The target was a transposase from Macrococcus.

Target sequence: MYLKPGILYDKNEDIICEILRIKNNMFQIIKFSKGRKIWACGMNEHETKRFKRMNKLFYKDELQRMNANG

Starting nanobody, numbered sequentially along its chain: DVQLVESGGGLVQAGGSLRVSCAASGRTFSTYAMGWFRQAPGKEREFVAAISSSGGSTYYADSVKGRFTISRDSAKNTVYLQMNSLKPEDTAVYYCAAQFSSDDSGLRDEFFFLYWGQGTQVTVSS

Modelled complex:
Amino acid sequence: MYLKPGILYDKNEDIICEILRIKNNMFQIIKFSKGRKIWACGMNEHETKRFKRMNKLFYKDELQRMNANG
Amino acid sequence: DVQLVESGGGLVQAGGSLRVSCAASGRTFSTYAMGWFRQAPGKEREFVAAISSSGGSTYYADSVKGRFTISRDSAKNTVYLQMNSLKPEDTAVYYCAAQFSSDDSGLRDEFFFLYWGQGTQVTVSS
């Protein structure tokens, strides 16, 4: 799986967070919570992939492929 | 990757003290901010305390401020939660967790913690 900047969704297509690339191997995550933004940064690619997997988060195109098959 | 193992839980009377510990395995312990969360039966897991990777900043839930102290020992790869003036309301499973650098709100949000221990039970009797 290649990690790219972008919006991440849960399986119900709700927007959960955004991944931003700060440096070549450093990412920031911005969490969307009704009317508020909370963020963490300093994650490398491995850590950010783990985060995405643990929280069952998907890019829009991943969701569209998953939902088209289901 | 890091593995986290909590210990030190048990039964204690109200007003007493208890220290829980979280041992981390892994060479990169110093790069992680560490936190404690707790979950009482039938309730959502809640933030208790967090400490920055350097140990220079600490954060506490309002319900525990002045009673609980988080600390870390880089030589032992261990984070501690010293719990004083315990109340029955502190009864819960206490979880140790690790995350990366974040703002104050992120340090208190379980969403940003990647690694979790299995928990240690703390029971405070009246």

Every structure and every change in binding described here came from a computational assessment of predicted interfaces, and none was measured.

## Design 1: a hydroxyl at position 111

Changing the binder's phenylalanine 111 to tyrosine lowered predicted affinity. In the starting nanobody, this CDR3 ring lay among the target's Ile16, Cys17, Lys31, Phe51, Asn55 and Leu57. The tyrosine variant could not be placed reliably, but a hydroxyl may have been hard to accommodate in such largely nonpolar surroundings. The starting nanobody remained the working design.

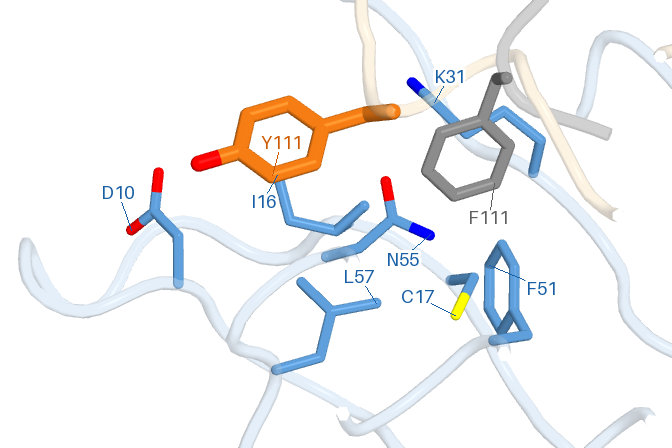
Binder phenylalanine 111 (gray) to tyrosine (orange), with target residues including Ile16, Lys31, Phe51 and Leu57 in blue. Only one of the repeated predictions is pictured each time, with dashes for its possible hydrogen bonds; the discussion ignores those that don't recur across predictions.

## Design 2: an acid at position 111

With phenylalanine 111 changed to aspartate, the binder underperformed the working design in silico and had no dependable pose. Aspartate is short, charged and costly to strip of water, so it was probably a poor replacement for a ring resting against the target's Ile16, Phe51 and Leu57. The substitution was dropped.

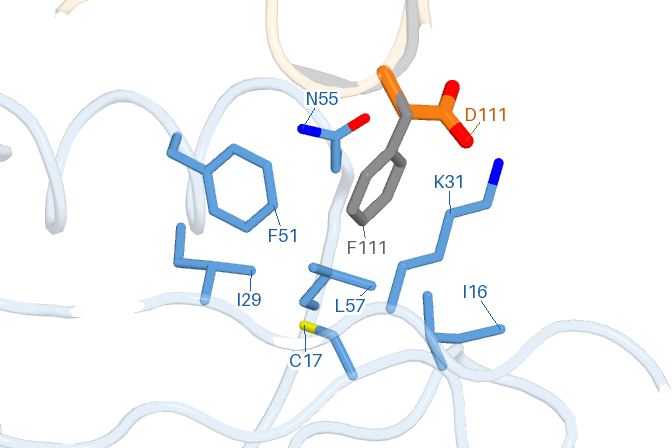
Binder phenylalanine 111 to aspartate, overlaid on the earlier pose beside target Ile16, Lys31, Phe51 and Leu57.

## Design 3: positions 32 and 112

Tyrosine 32 to leucine, together with phenylalanine 112 to tyrosine, gave a lower predicted affinity, and neither was kept. The binder's Tyr32, in CDR1, had only grazed target Glu47, whereas its Phe112 had lain against the target's Ile29, Lys31, Ile38, Trp39 and Ala40. An added hydroxyl may have crowded that site, although the new interface was uncertain and either substitution could have been responsible.

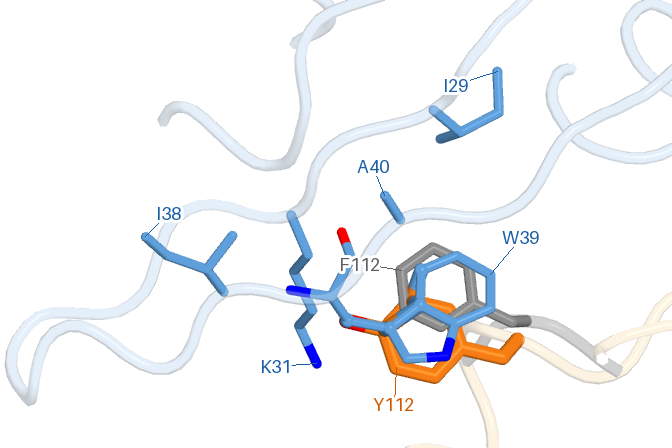
Binder phenylalanine 112 to tyrosine, with target Ile29, Lys31, Ile38, Trp39 and Ala40.

## Design 4: positions 106 and 114

A design combining glycine 106 to leucine with leucine 114 to phenylalanine underperformed in silico and was set aside. Binder Gly106 had brushed the target's Ile38 and Trp39. Binder Leu114 had sat against Glu47 and Phe51 on a target helix, with its backbone hydrogen-bonded to Arg50 of that helix. Both substitutions added bulk, which may have disturbed the fit of CDR3, but no reliable complex emerged to show how.

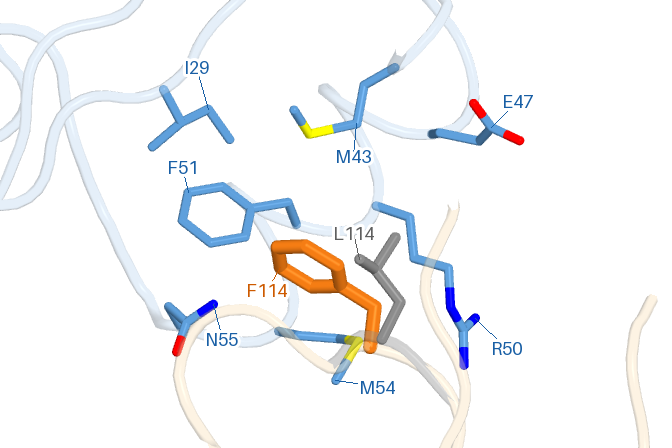
Binder leucine 114 to phenylalanine, overlaid on the earlier pose near target Met43, Glu47, Arg50 and Phe51.

## Design 5: positions 111 and 115

Predicted affinity fell when phenylalanine 111 to glycine was paired with tyrosine 115 to serine. The binder lost the ring that had met target Ile16, Phe51 and Leu57, along with the ring that had leaned on target Arg50, and its placement became uncertain. Loss of packing surface was a likely cause, though the share of each position was unknown. The working design was unchanged.

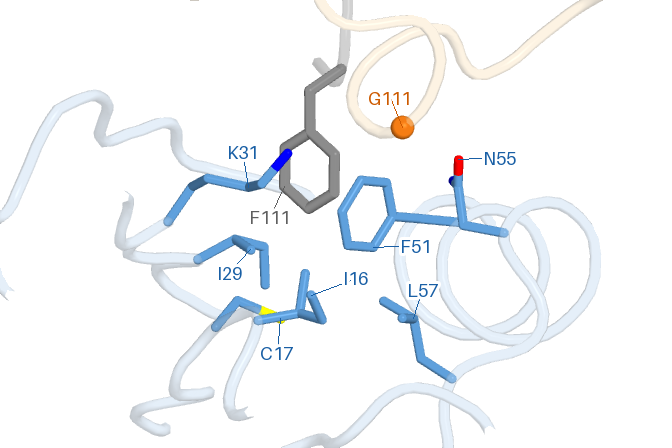
Binder phenylalanine 111 to glycine, with target Ile16, Lys31, Phe51, Asn55 and Leu57.

## Design 6: positions 100 and 112

Phenylalanine 100 to alanine, with phenylalanine 112 to isoleucine, outperformed the working design in silico by a wide margin. Binder Phe100 had contacted the target's Met43 and Glu47, and alanine kept only Glu47. Binder Phe112 had spread across the target's Ile29, Lys31, Ile38, Trp39 and Ala40, whereas the smaller, branched isoleucine settled against Trp39 and Cys41.

The nanobody also shifted on the target. Its Asp109 now lay against target Trp39 and hydrogen-bonded to it, while its Phe111 drew away from target Cys17 and Phe51. Smaller side chains may have let CDR3 seat itself more favorably along the target strand bearing Trp39, although this design alone could not divide the credit. Both substitutions entered the working design.

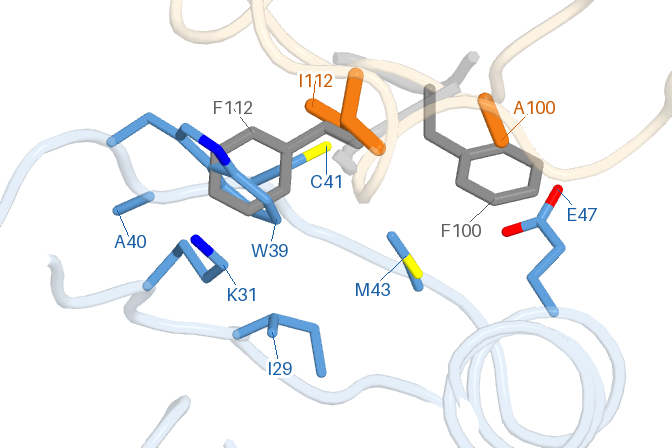
Binder phenylalanine 100 to alanine and phenylalanine 112 to isoleucine, with target residues including Trp39, Cys41, Met43 and Glu47.

## Design 7: an isomer at position 114

Changing leucine 114 to isoleucine left predicted affinity about the same. The new binder residue preserved the contacts with target Glu47 and Phe51 and the backbone hydrogen bond to target Arg50. It also rested against that arginine, and binder Ala100 reached target Met43, but these additions brought no clear benefit. The site appeared to accept either aliphatic shape, and the working design kept leucine.

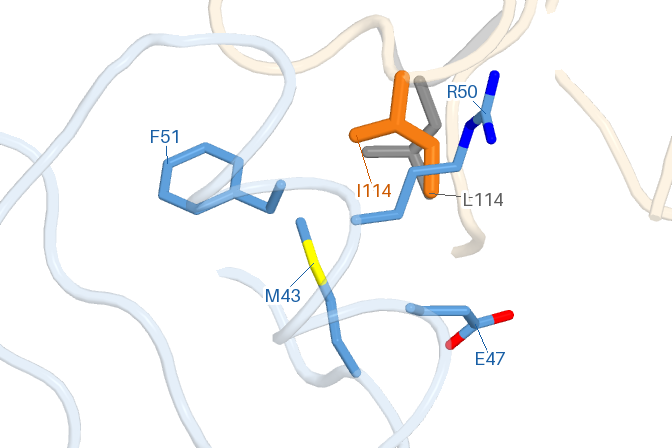
Binder leucine 114 to isoleucine, with target Met43, Glu47, Arg50 and Phe51.

## Design 8: lysine at 106, histidine at 114

Predicted affinity was far lower with glycine 106 to lysine and leucine 114 to histidine, so both were discarded. Binder Gly106 had made only glancing contact with target Trp39, while binder Leu114 had fitted against target Glu47 and Phe51. The variant had no trustworthy pose. A polar ring may have suited the helix less well than leucine, or the loop may have needed the small size and flexibility of glycine.

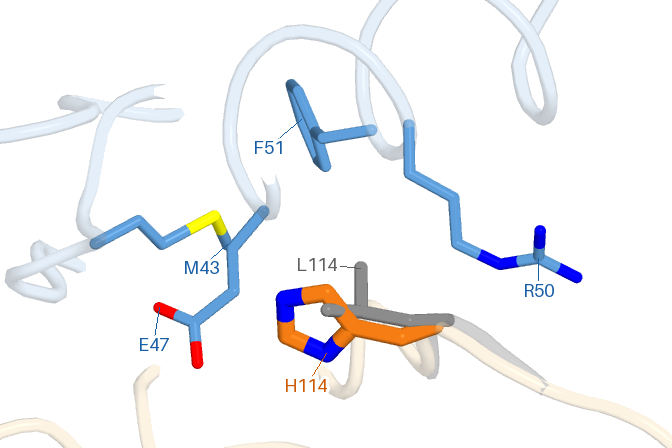
Binder leucine 114 to histidine, overlaid on the earlier pose with target Met43, Glu47, Arg50 and Phe51.

## Design 9: positions 103 and 114

Aspartate 103 to asparagine, combined with leucine 114 to isoleucine, roughly matched the working design in silico. Where binder Asp103 had scarcely reached target Ala40, asparagine hydrogen-bonded to that residue's backbone and lay against target Cys41. Binder Ile114 again met the target's Glu47, Arg50 and Phe51. The added contacts did not translate into a predicted gain, and neither substitution was carried forward.

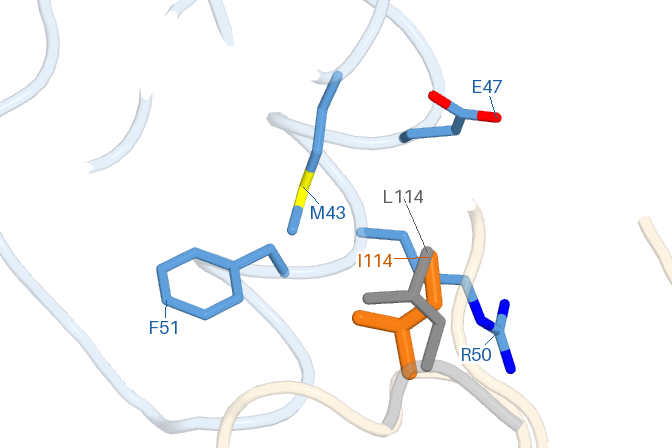
Binder leucine 114 to isoleucine, shown among target Met43, Glu47, Arg50 and Phe51.

## Design 10: an amide at position 101

The single substitution of serine 101 to asparagine raised predicted affinity. In the working design, binder Ser101 had only skimmed target Cys41, but asparagine formed a hydrogen bond to the backbone of target Gly42. Its longer side chain, ending in an amide that can donate or accept hydrogen bonds, probably reached a partner on the strand that serine could not. Asn101 joined the working design.

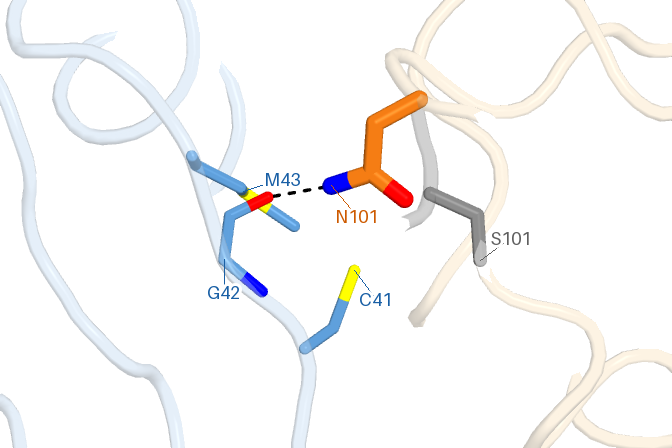
Binder serine 101 to asparagine, with target Cys41, Gly42 and Met43.

## Design 11: positions 101 and 111

The design bearing asparagine 101 to tyrosine and phenylalanine 111 to tryptophan underperformed heavily in silico and was not retained. It gave up the amide that had bonded to target Gly42. It also enlarged binder Phe111, which had nestled against the target's Ile16, Lys31 and Asn55 and made a backbone hydrogen bond to Asn55. Either the lost amide or crowding by larger rings could have accounted for the result, as the complex was too uncertain to interpret.

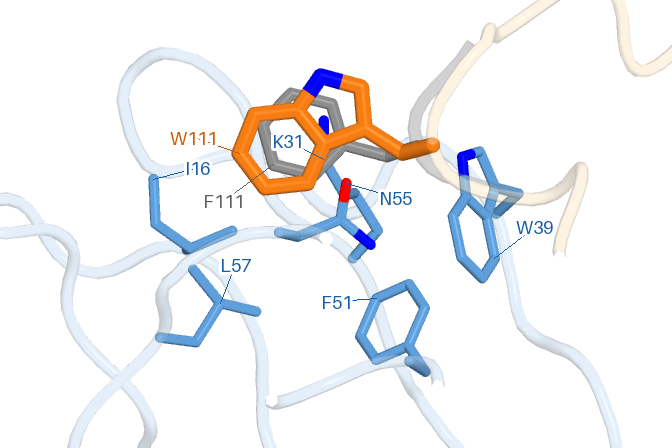
Binder phenylalanine 111 to tryptophan, with target Ile16, Lys31, Trp39, Phe51 and Asn55.

## Design 12: positions 27 and 114

Arginine 27 to phenylalanine, with leucine 114 to arginine, sharply lowered predicted affinity, and the working design stood. Binder Arg27, in CDR1, had no persistent contact with the target, which made position 114 the likelier, though unproven, source of the loss. An arginine there might in principle pair with target Glu47, but it would also bring positive charge close to target Arg50 and replace a nonpolar partner of target Phe51. No well-defined binding mode was predicted.

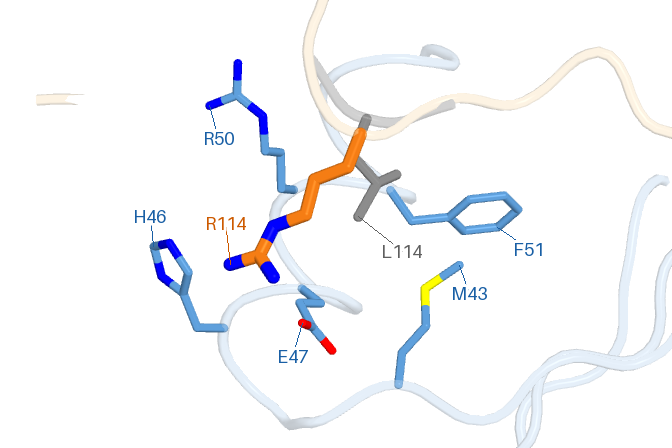
Binder leucine 114 to arginine, overlaid on the earlier pose near target His46, Glu47, Arg50 and Phe51.

## Design 13: a ring at position 112

Reverting isoleucine 112 to phenylalanine gave a lower predicted affinity. The ring regained the target's Ile29, Lys31, Ile38 and Ala40, kept Trp39 and reached Phe51, but left Cys41. Binder Phe111 recovered its contacts with target Cys17 and Phe51, and binder Tyr32 hydrogen-bonded to target Glu47. However, binder Asp109 lost both its hydrogen bond and its packing with target Trp39.

This reversal isolated position 112 and showed that isoleucine contributed in its own right. The arrangement it allowed between Asp109 and the target's tryptophan was plausibly worth more than the broader packing of phenylalanine. Ile112 stayed in the working design.

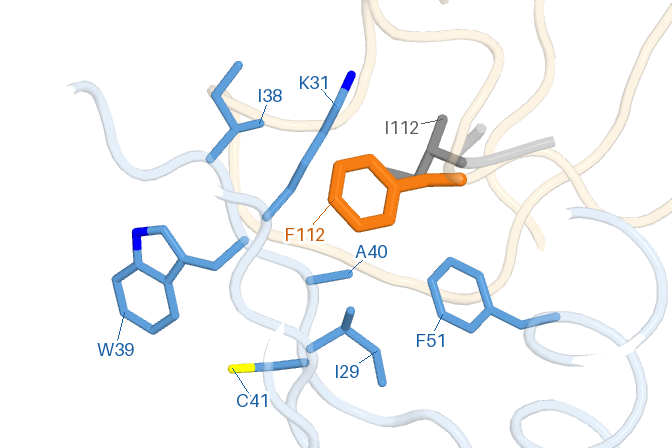
Binder isoleucine 112 to phenylalanine, with target residues including Ile29, Lys31, Trp39, Cys41 and Phe51.

## Design 14: positions 106 and 115

With glycine 106 to arginine and tyrosine 115 to lysine, the binder greatly underperformed in silico, and neither substitution was adopted. Its Gly106 had lain at the fringe of target Trp39, and its Tyr115 against target Arg50. An aromatic ring can sit favorably against arginine, whereas lysine would tend to repel it. A long side chain at 106 may also have hindered the loop, but without a dependable pose both explanations remained tentative.

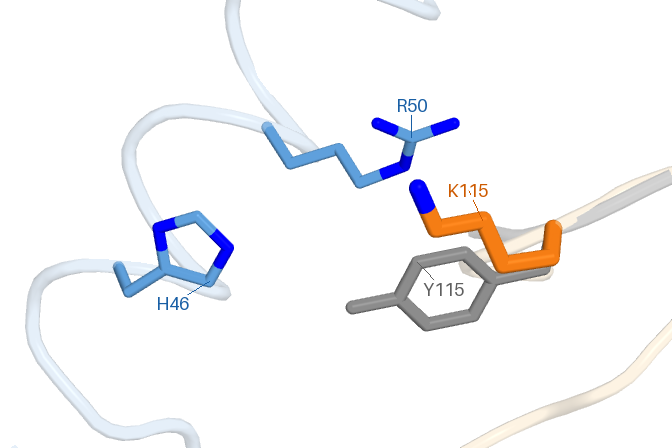
Binder tyrosine 115 to lysine, overlaid on the earlier pose with target His46 and Arg50.

## Design 15: asparagine at 111, lysine at 115

Phenylalanine 111 to asparagine, paired with tyrosine 115 to lysine, gave a much lower predicted affinity. A small polar amide replaced the binder's ring beside target Ile16, Lys31 and Asn55, and a positive charge replaced its ring beside target Arg50. The variant could not be positioned with confidence, but lost packing and charge repulsion may both have contributed. The working design kept both rings.

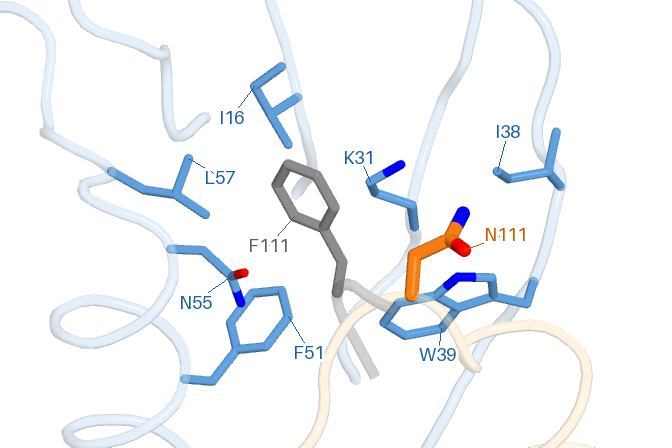
Binder phenylalanine 111 to asparagine, overlaid on the earlier pose near target Ile16, Lys31, Phe51 and Asn55.

## Design 16: positions 99 and 113

Glutamine 99 to alanine, together with phenylalanine 113 to tyrosine, outperformed the working design in silico, and both were kept. Binder Gln99 had been in marginal contact with target Cys41, while alanine made no lasting contact, and neither ring at position 113 engaged the target steadily. The contacts therefore did not explain the gain, which may have arisen from an effect on the conformation of CDR3.

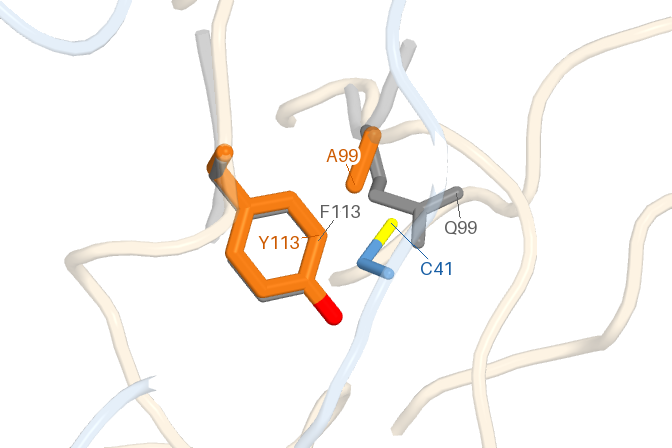
Binder glutamine 99 to alanine and phenylalanine 113 to tyrosine, with target Cys41.

## The final design

Design 16 was the best overall, with a confidently modelled interface and a predicted affinity far higher than that of the starting nanobody. It carried Ala99, Ala100, Asn101, Ile112 and Tyr113, all in CDR3.

Final sequence: DVQLVESGGGLVQAGGSLRVSCAASGRTFSTYAMGWFRQAPGKEREFVAAISSSGGSTYYADSVKGRFTISRDSAKNTVYLQMNSLKPEDTAVYYCAAAANSDDSGLRDEFIYLYWGQGTQVTVSS

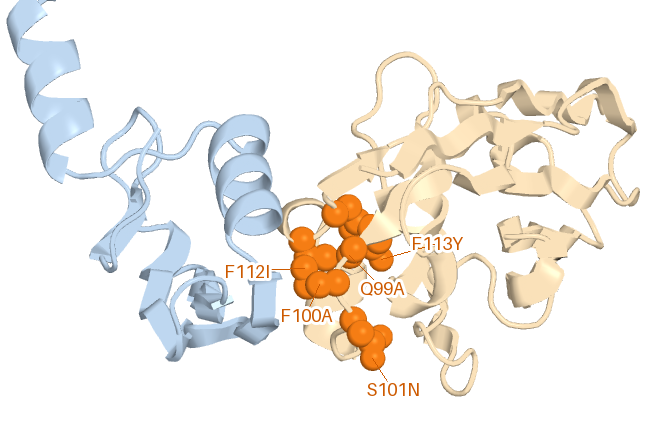
The whole final complex, with the target in pale blue, the binder in pale orange and the side chains that differ from the start as orange spheres.

## What the predictions favored

The predictions favored a CDR3 that engaged both the target's strands and its helical surface. On the strand side, binder Asp109 formed a salt bridge with target Lys31 and a hydrogen bond with target Trp39, while a branched aliphatic residue, Ile112, met target Trp39 and Cys41. Phenylalanine was preferred at binder position 111, against target Ile16, Lys31 and Asn55. On the helical side, leucine or isoleucine at 114 suited target Glu47 and Phe51, and the aromatic Tyr115 lay against target Arg50. Outside CDR3, binder Asp1 and Tyr32 hydrogen-bonded to target His46 and Glu47, respectively.

Asparagine was favored at binder position 101, although its bond to target Gly42 was not among the final design's steady contacts. Ala99, Ala100 and Tyr113 each arrived as part of a successful pair, so their individual value remained unknown.

The predictions argued against replacing binder Phe111, since every design that did so fared worse, and against restoring a ring at 112. Designs with a large residue at 106, an aromatic or basic residue at 114, or serine or lysine at 115 also underperformed, though always alongside a second substitution. More extensive contact was no guarantee of higher predicted affinity, and the largest gain came with smaller side chains and a shifted pose.